# Reading an Antibody Interface, One Change at a Time: Peptidase A2 Domain-Containing Protein

The target is a Peptidase A2 domain-containing protein from the TACK group, possibly one domain of a longer chain.

Target sequence: MKCTLELADEYEYLKEDYVEPYPVVSIRLHRRELKGVIAVNALVDTGFDGALILSRSLGDYISRYVEPDGFEELDAAWIGIPCDVYVVNVQIDGRWFRVKSYLPRAGDLGTIVGRILLNKVYICLRGPERKLYFAKTPPSKSRR

Starting antibody, heavy and light variable domains, each numbered sequentially along its own chain: VH: DVQLQESGPSLVKPSQTLSLTCSVTGDSIEFLYWSWIRKFPGNRLEYMGYVTGEGSVRYNPSLKSRISITRDTSKNQYYLDLNSVTTEDTATYYCANLYRGYWGQGTLVTVSA VL: DIVLTQSPATLSVTPGNSVSLSCRASQSVSKYLHWYQQKSHESPRLLIKYASKLASGIPSRFRGRGRGTRFRLSINSVETEDFGMYFCQQEVQQPLTFGGGTKLEIK

Computed backbone of the complex, before any changes:
């Protein structure tokens, strides 16, 4: 049996010195208190069990206008990483979702999307080409 | 205008389960952090834990084997169950959202034979 | 657990005078220390967030200072409505913990 998806939006993997190229997608963030919608690139990380981790720069910008909605310790490498939590609206693959985002109180993990968002979209990783695609909905069945 | 209201029995016998309800009006519990805090005689406050609107929990380790915090988003309520109580669990119990500064009025629960 | 030690346990003051309350943490809590007021038969009320930021609706006579392990809450020109208990609370490490409180009473 063959799984066939109609591919749509294309993204290139990001290449940096001294690391293997890695998949990123463009996302947009919004919250009522912000001046507008923020577009950022985010690492696609199926190993992250949440929705969104905020980079230092993105989190510092948000924190100028928004007080934290919570505090959680993210589990990483057998230790908790203390994070401020901001509820934000995130657009991925053209659709908006209200999610928790995590800003580490110290350090910078970059902007990362995890399974809470990734499980809502169809994504094809074409590693040899260094590309990823959003796919359209699964193929429809023939009907009479 | 958000309001939190604790409800439940004011007297519980030792070894029983203490069960409380927090009813929230004026905002949805669907997403934020919903906590239980208690104040012992002598004015000591203890953070017990939270439940999120998604159902995730974090408990004070001192209570982890005895505590359960749950929620029902359709009723906009969340709950505390504290098992195997003793007289040392006598306290005023508060429901709260600490990050928004919302607190219930508190309910005194006495554990006595 | 992070232990918060408040001093003095009781502070007597004549209305109109100013006071300062102390909170000391057993390890650094950075700026993540909050102050609450609790009057008799009332629930706690948030006064100060993140060591020094006034919560919504709190009079400017309240002022918080500190970072790390040492924190103070100041009340300029105490009013009769200010008498009651004051608690500090840390938000850097689970479980969240509260100080033992300072009772502010009329002299």
């Amino acid at each position: 049996m063959k799984c066939t998806l109609e591919l749509a939006d294309e993204y290139e993997y990001l290449k940096e010195d001294y690391v293997e190229p890695y998949p990123v997608v463009s996302i947009r963030l919004h919250r009522r208190e912000l001046k507008g919608v923020i577009a950022v690139n985010a690492l696609v990380d199926t190993g992250f069990d949440g929705a969104l981790i905020l980079s230092r720069s993105l989190g510092d910008y948000i924190s100028r206008y928004v007080e934290p909605d919570g505090f959680e310790e993210l589990d990483a490498a057998w230790i908790g990483i203390p994070c401020d939590v901001y509820v934000v609206n995130v657009q991925i693959d053209g659709r908006w979702f209200r999610v928790k985002s995590y800003l580490p109180r110290a350090g910078d993990l970059g902007t990362i999307v995890g399974r809470i968002l990734l499980n809502k979209v169809y994504i094809c990783l074409r590693g040899p080409e260094r590309k990823l695609y959003f796919a359209k909905t699964p193929p429809s069945k023939s009907r009479r | 205008d958000v309001q939190l209201q604790e409800s439940g029995p004011s007297l519980v016998k030792p070894s029983q389960t203490l069960s409380l309800t927090c009813s929230v009006t004026g905002d949805s519990i669907e997403f934020l952090y919903w906590s239980w805090i208690r104040k012992f005689p002598g004015n000591r406050l203890e953070y017990m834990g939270y439940v999120t609107g998604e159902g995730s929990v974090r408990y004070n380790p001192s209570l982890k084997s005895r505590i359960s915090i749950t929620r029902d988003t359709s009723k906009n309520q969340y709950y505390l169950d504290l098992n195997s109580v003793t007289t040392e669990d006598t306290a005023t119990y508060y429901c709260a959202n600490l990050y928004r500064g919302y607190w219930g009025q508190g309910t005194l629960v006495t554990v006595s034979a | 657990d992070i232990v918060l030690t408040q001093s003095p346990a009781t502070l007597s003051v004549t209305p109109g005078n100013s006071v300062s309350l102390s909170c000391r943490a057993s390890q650094s809590v950075s700026k993540y220390l909050h102050w609450y007021q609790q009057k008799s038969h009332e629930s706690p009320r948030l006064l100060i967030k993140y060591a020094s930021k006034l919560a919504s609706g709190i009079p400017s006579r309240f002022r918080g200072r500190g970072r790390g392990t040492r924190f103070r809450l100041s009340i300029n020109s105490v009013e009769t409505e200010d008498f009651g208990m004051y608690f500090c609370q840390q938000e850097v490490q689970q479980p969240l913990t509260f100080g033992g409180g300072t009772k502010l009473e009329i002299k």

The structures here are computed, and each outcome rests on predicted interface quality, not on a measured affinity.

## 1. Heavy Gly55 to Asp

The first variant puts aspartate in place of heavy Gly55, in CDR-H2. The glycine has no steady contact with the target, so the change adds a negative charge and a short side chain where nothing is engaged.

This change is expected to enhance affinity, and it becomes the running best. Asp55 makes no steady contact either. The one new contact belongs to its neighbor, heavy Glu54, which now rests against the target's Ile116. The contacts do not really explain the gain.

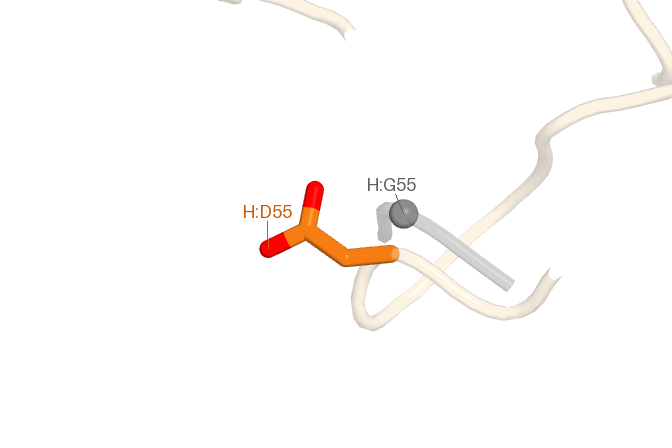
Aspartate (orange) in place of heavy Gly55 (gray), with no target residue (blue) close enough to be drawn. Only one of the repeated predictions is pictured each time, with dashes for its possible hydrogen bonds; the text counts only contacts that most of the models share.

## 2. Heavy Phe31 to Leu, with light Gln94 to Tyr

Two changes arrive together. Leucine in place of heavy Phe31 alters a CDR-H1 residue that lies against the target's Val87 and Arg98. Tyrosine in place of light Gln94 alters a CDR-L3 residue that sits against the target's Glu73.

Together they are expected to enhance affinity, and the pair is carried forward. Leu31 keeps both of its neighbors and also reaches Val99 and Lys100. Tyr94 touches Phe71 as well as Glu73, and its side chain hydrogen-bonds to the backbone of Phe71. Heavy Tyr33 gains a hydrogen bond to Lys100. A plausible reading is that both new side chains cover more of the target, but the pair does not show which one matters more.

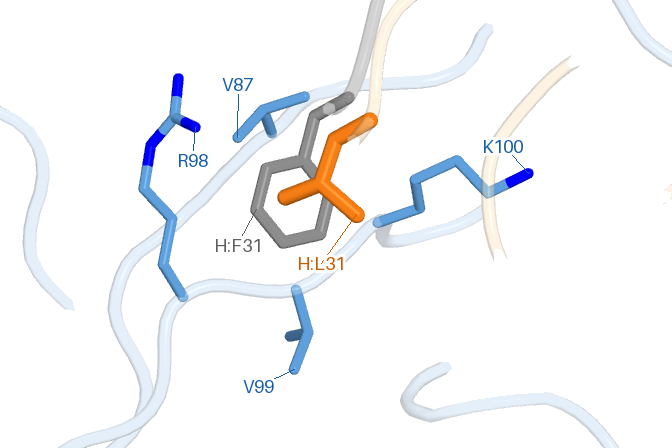
Leucine in place of heavy Phe31, beside the target's Val87, Arg98, Val99 and Lys100.

## 3. Heavy Arg58 to Asn

Here asparagine stands in place of heavy Arg58, in CDR-H2. The arginine forms a salt bridge with the target's Glu73, and its side chain also hydrogen-bonds to that residue's backbone.

Affinity is expected to stay about the same, so the running best does not move. Asn58 has no steady contact with the target: a shorter, uncharged side chain gives up both interactions. That the prediction hardly shifts suggests this salt bridge contributes little on its own.

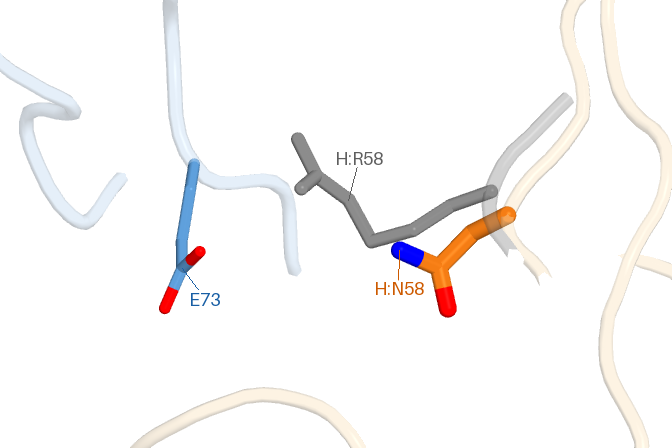
Asparagine in place of heavy Arg58, near the target's Glu73.

## 4. Heavy Tyr50 to Arg, with light Lys53 to Asp

This variant combines arginine in place of heavy Tyr50 with aspartate in place of light Lys53. Tyr50, in CDR-H2, only grazes the target's Glu72. Lys53, in CDR-L2, forms a salt bridge with the target's Glu67.

The pair is expected to leave affinity roughly unchanged, and neither change is kept. Arg50 forms a salt bridge with Glu72, and heavy Arg58 now does so too. Against that, Asp53 has no steady contact, and heavy Tyr33 no longer lies against Glu72. Charge pairing gained on the heavy chain may offset what is lost elsewhere, though the two changes cannot be separated.

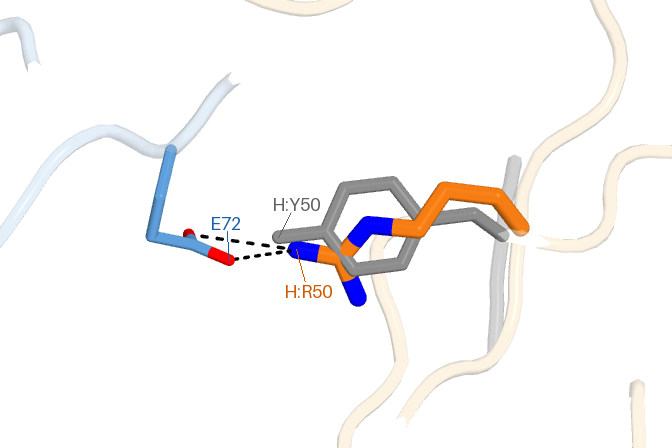
Arginine in place of heavy Tyr50, facing the target's Glu72.

## 5. Heavy Gly53 to Trp

Now tryptophan takes the place of heavy Gly53, in CDR-H2. The glycine makes only marginal contact with the target's Lys100, and the change swaps the smallest residue for the largest.

It is expected to reduce affinity, so the running best stands. Trp53 does lie against Val99 and Lys100, but heavy Leu31 loses its contacts with those same two residues, and heavy Glu54 leaves Ile116. The likely reason is bulk: the large ring takes over surface that Leu31 already covered, adding little that is new.

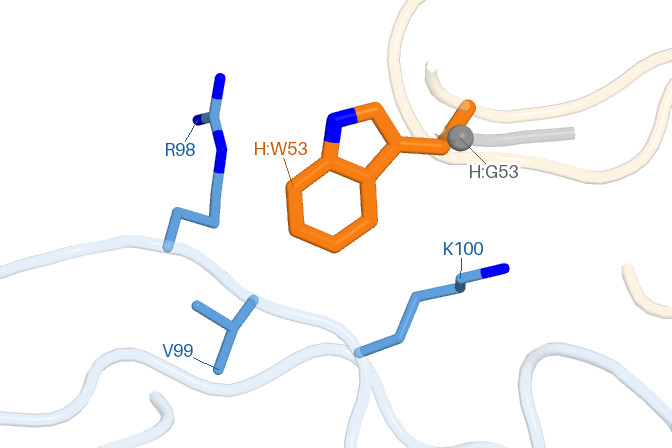
Tryptophan in place of heavy Gly53, beside the target's Arg98, Val99 and Lys100.

## 6. Light Gln93 to Phe, with light Tyr94 to Trp

Two neighbors in CDR-L3 change at once: phenylalanine in place of light Gln93 and tryptophan in place of light Tyr94. Gln93 has slight contact with the target's Phe71 and Glu73. Tyr94 lies against both, and its side chain hydrogen-bonds to the backbone of Phe71.

Together the changes are expected to reduce affinity, and neither is carried forward. Phe93 and Trp94 both end up without a steady target contact, and heavy Arg58 loses its hydrogen bond to the backbone of Glu73. Two bulkier aromatic residues side by side may simply not fit here, though the pair does not reveal which is at fault.

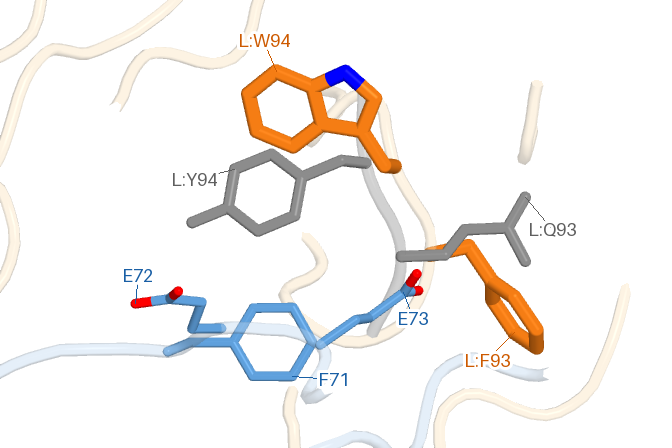
Phenylalanine in place of light Gln93 and tryptophan in place of light Tyr94, near the target's Phe71, Glu72 and Glu73.

## 7. Light Glu91 to Asp, with light Val92 to Asn

The next variant has aspartate in place of light Glu91 and asparagine in place of light Val92, both in CDR-L3. Glu91 forms a salt bridge with the target's Arg105, joins it through a backbone hydrogen bond and lies against Phe71, but it also sits near the like-charged Asp84. Val92 lightly touches Phe71, Glu73 and Arg105.

The pair is expected to enhance affinity and becomes the running best. Asp91 keeps the salt bridge and the backbone hydrogen bond to Arg105, while its contact with Phe71 and its closeness to Asp84 both disappear. Asn92 still has only slight contact, with Phe71 and Arg105. Heavy Glu54 moves off Ile116. The shorter acid may help by holding Arg105 without crowding another negative charge, but Asn92 could share the credit.

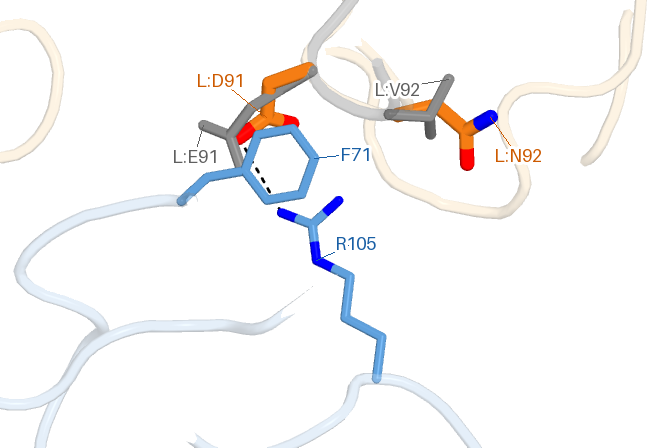
Aspartate in place of light Glu91 and asparagine in place of light Val92, near the target's Phe71 and Arg105.

## 8. Heavy Tyr33 to Asp, with light Asp91 to Ser

Aspartate in place of heavy Tyr33 is paired with serine in place of light Asp91. Tyr33, in CDR-H1, lies against the target's Gly70, Glu72, Val85 and Lys100, and hydrogen-bonds to Glu72 and Lys100. Asp91 holds Arg105 by a salt bridge and a backbone hydrogen bond.

This combination is expected to reduce affinity sharply, so the running best remains. Asp33 touches only Glu72, a residue of its own charge. Ser91 keeps the backbone hydrogen bond but not the salt bridge, and heavy Leu32 loses Asp69. Replacing a broad aromatic contact with a negative charge beside a glutamate is a likely cause, with the lost salt bridge a possible second.

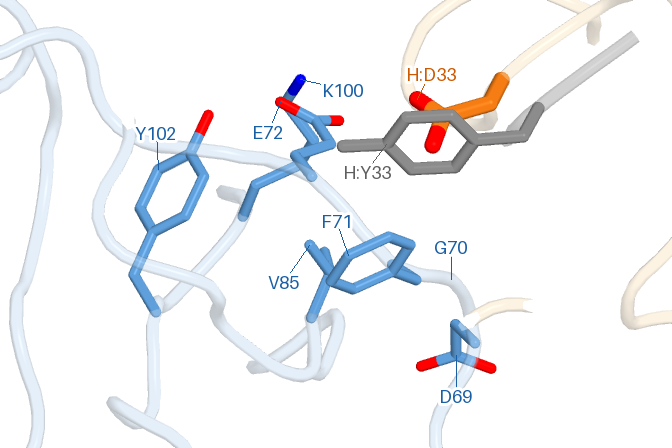
Aspartate in place of heavy Tyr33, among the target's Asp69, Gly70, Phe71, Glu72, Val85, Lys100 and Tyr102.

## 9. Heavy Leu31 to Tyr, with heavy Arg58 to Ile

Tyrosine goes in place of heavy Leu31, and isoleucine in place of heavy Arg58. Leu31 lies across the target's Val87, Arg98, Val99 and Lys100, while Arg58 forms a salt bridge with Glu73.

The two together are expected to reduce affinity and are not kept. Tyr31 gains a side-chain hydrogen bond to the backbone of Arg98 but no longer reaches Val99 or Lys100. Ile58 has no steady contact. Heavy Tyr33 gains Asp69 but loses its hydrogen bond to Lys100, and light Tyr50 leaves Pro68. The narrower reach of residue 31 may matter, but so may the greasy side chain at 58.

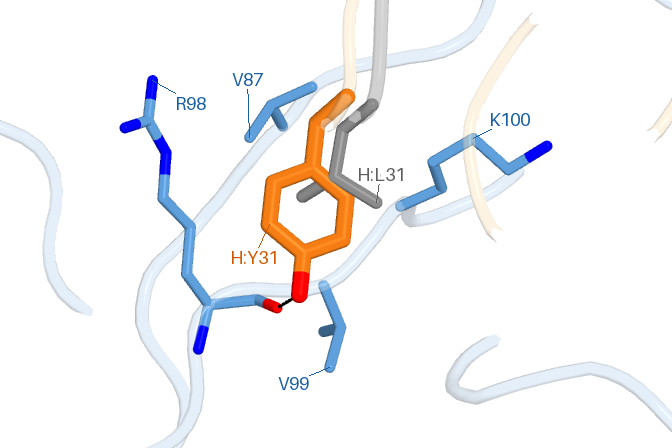
Tyrosine in place of heavy Leu31, beside the target's Val87, Arg98, Val99 and Lys100.

## 10. Light Ser30 to Gly

Glycine in place of light Ser30 is a small change in CDR-L1, at a position with no steady target contact.

Predicted affinity is essentially unchanged, and the running best keeps its serine. Gly30 makes no steady contact either, which fits a residue that plays no direct part in the interface.

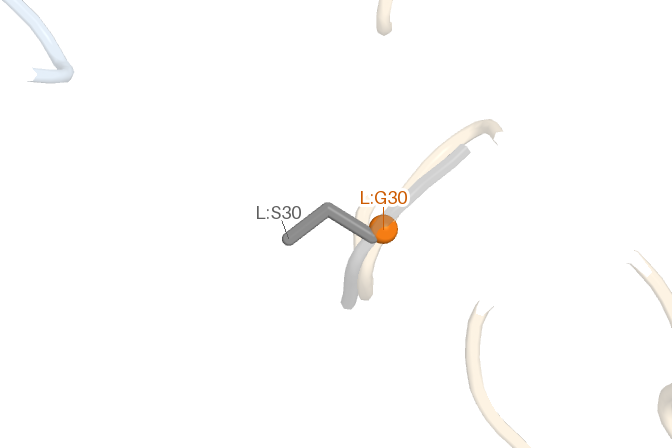
Glycine in place of light Ser30, with no target residue close enough to be drawn.

## 11. Heavy Thr52 to Arg

Arginine in place of heavy Thr52 brings a long, positively charged side chain into CDR-H2. The threonine only brushes the target's Lys100.

The change is expected to reduce affinity by a large margin and is set aside. Arg52 does lie against Glu72 and form a salt bridge with it, yet it also sits near the like-charged Lys100. Heavy Leu31 loses Val99 and Lys100, and heavy Tyr33 loses its hydrogen bond to Lys100. The new salt bridge seems not to repay the disturbance around that lysine.

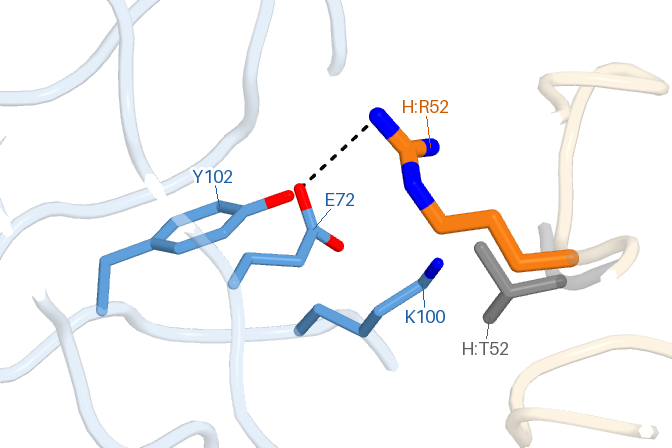
Arginine in place of heavy Thr52, near the target's Glu72, Lys100 and Tyr102.

## 12. Heavy Tyr50 to Pro, with heavy Tyr99 to Ile

Two heavy tyrosines change: proline in place of Tyr50 and isoleucine in place of Tyr99. Tyr50 has marginal contact with the target's Phe71 and Glu72. Tyr99, in CDR-H3, lies against Asp69, Gly70 and Phe71.

A large reduction in affinity is expected, so both tyrosines stay. Pro50 has no steady contact, Ile99 keeps Asp69 and Gly70 but not Phe71, and heavy Arg58 loses its salt bridge with Glu73. Losing an aromatic ring next to Phe71 is a reasonable suspect, but the proline may be just as responsible.

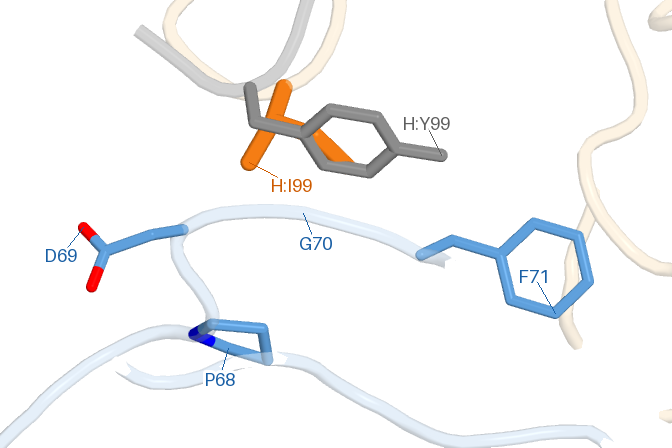
Isoleucine in place of heavy Tyr99, near the target's Pro68, Asp69, Gly70 and Phe71.

## 13. Heavy Arg100 to Gln, with light Tyr94 to Phe

Glutamine in place of heavy Arg100 comes with phenylalanine in place of light Tyr94. Arg100, in CDR-H3, forms a salt bridge with the target's Asp69 while sitting near the like-charged Arg31. Tyr94 lies against Phe71 and Glu73, with a side-chain hydrogen bond to the backbone of Phe71 and a backbone hydrogen bond to Glu73.

The pair is expected to reduce affinity, and the running best holds. Gln100 hydrogen-bonds to Asp69 but carries no charge to pair with it. Phe94, without the hydroxyl, keeps only the backbone hydrogen bond. Heavy Leu31 also loses Lys100, although heavy Glu54 regains Ile116 and light Asp91 gains Phe71. Weaker polar pairing at both sites is the likely theme, with the shares unknown.

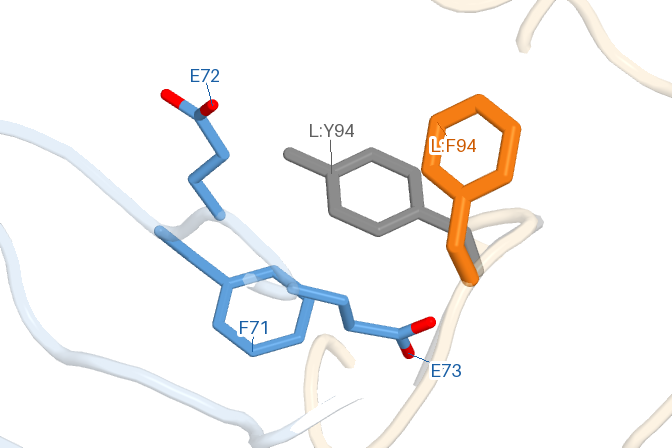
Phenylalanine in place of light Tyr94, near the target's Phe71, Glu72 and Glu73.

## 14. Heavy Arg58 to Lys

Lysine in place of heavy Arg58 swaps one positive side chain for another. The arginine forms a salt bridge with the target's Glu73.

Affinity is expected to be much the same, and the arginine stays. Lys58 makes the same salt bridge, as its matching charge would suggest.

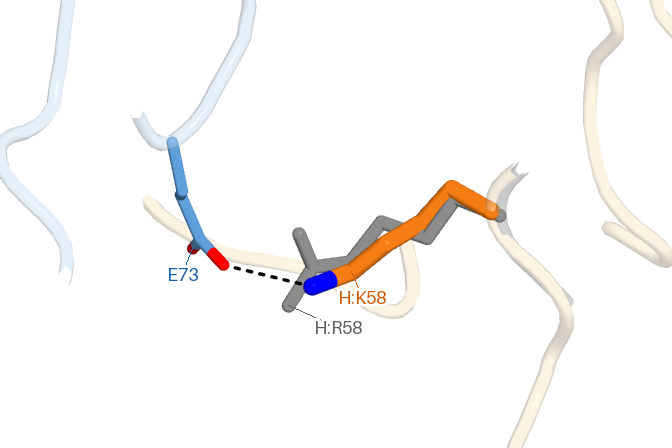
Lysine in place of heavy Arg58, facing the target's Glu73.

## 15. Light Asp91 to Ser, with light Tyr94 to Leu

Both changes fall in CDR-L3: serine in place of light Asp91 and leucine in place of light Tyr94. Asp91 holds the target's Arg105 by a salt bridge and a backbone hydrogen bond. Tyr94 lies against Phe71 and Glu73 and makes hydrogen bonds to both.

Together they are expected to reduce affinity strongly, so neither is adopted. Ser91 keeps its backbone hydrogen bond but has no charge for Arg105. Leu94 still covers Phe71 and Glu73 and keeps the backbone hydrogen bond to Glu73, but the side-chain hydrogen bond to Phe71 is gone. The loss of polar interactions, rather than of coverage, probably lies behind the result.

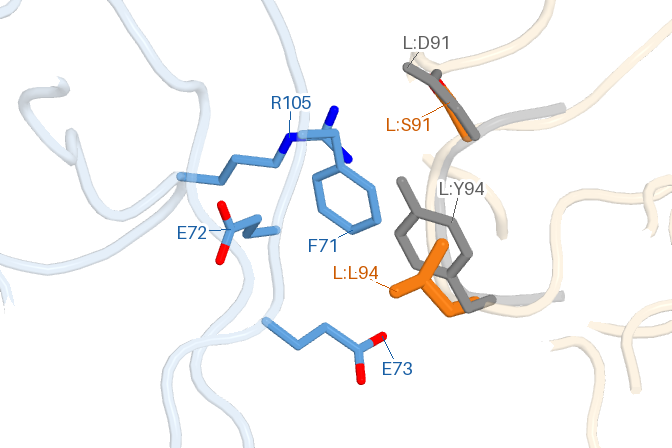
Serine in place of light Asp91 and leucine in place of light Tyr94, near the target's Phe71, Glu72, Glu73 and Arg105.

## 16. Heavy Arg100 to Tyr

Tyrosine in place of heavy Arg100 tests this CDR-H3 position alone. The arginine forms a salt bridge with the target's Asp69, despite the nearby positive charge of Arg31.

The change is expected to reduce affinity, leaving the running best as it was. Tyr100 lies against Asp69 and hydrogen-bonds to it, but the salt bridge is gone. A positive charge opposite this aspartate appears to be worth more than an aromatic ring, even with Arg31 close by.

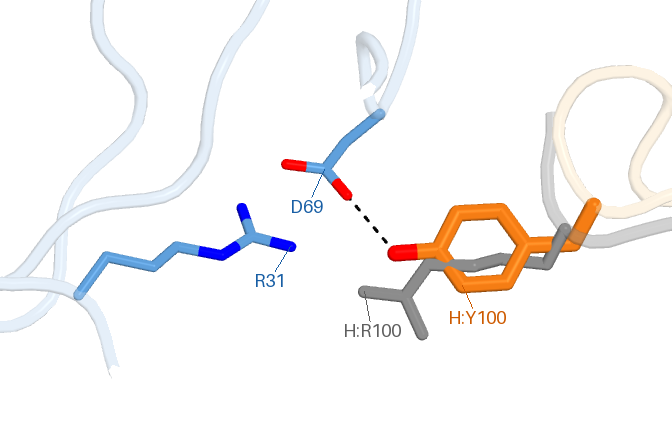
Tyrosine in place of heavy Arg100, near the target's Arg31 and Asp69.

## The best design and what this target wants

The overall best is the variant from section 7. It carries heavy Leu31 and Asp55 with light Asp91, Asn92 and Tyr94, and its affinity is expected to be far higher than that of the starting antibody.

Final antibody, heavy and light variable domains: VH: DVQLQESGPSLVKPSQTLSLTCSVTGDSIELLYWSWIRKFPGNRLEYMGYVTGEDSVRYNPSLKSRISITRDTSKNQYYLDLNSVTTEDTATYYCANLYRGYWGQGTLVTVSA VL: DIVLTQSPATLSVTPGNSVSLSCRASQSVSKYLHWYQQKSHESPRLLIKYASKLASGIPSRFRGRGRGTRFRLSINSVETEDFGMYFCQQDNQYPLTFGGGTKLEIK

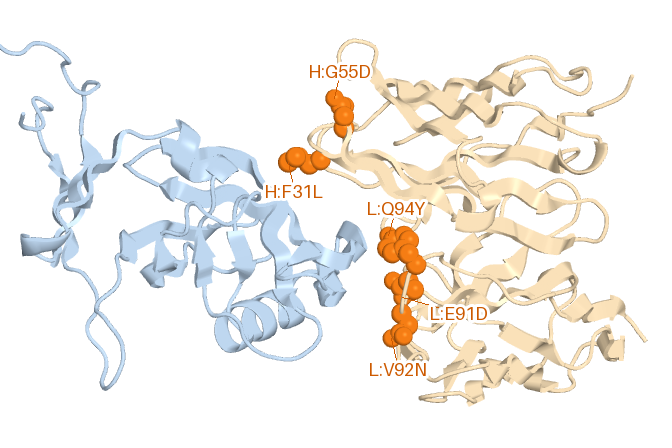
The whole final complex, with the target in pale blue, the antibody in pale orange and the side chains that differ from the start as orange spheres.

On the heavy chain, the predictions favor a compact greasy residue at 31, where leucine spans the target's Val87, Arg98, Val99 and Lys100. They favor tyrosine at 33 and 99, for contact around Gly70, though each was replaced only alongside another change. Position 100 wants a positive charge for Asp69: tyrosine alone is predicted to do worse there, and glutamine did so in a pair. Position 58 is forgiving, since asparagine and lysine are both predicted to match arginine; isoleucine appeared only in a losing pair.

On the light chain, position 91 favors a short acid that can pair with Arg105, and position 94 favors tyrosine, which combines contact with Phe71 and Glu73 with a side-chain hydrogen bond. Tryptophan, phenylalanine and leucine at 94 all appeared in weaker variants, but never alone.

The clearest warnings concern CDR-H2. Tryptophan at 53 and arginine at 52, each tested alone, make new contacts yet are predicted to weaken binding, perhaps by disturbing what Leu31 already does near Lys100. Aspartate at 55 is predicted to help, for reasons the contacts leave open. A new contact is worth having only if it does not cost the interface better ones.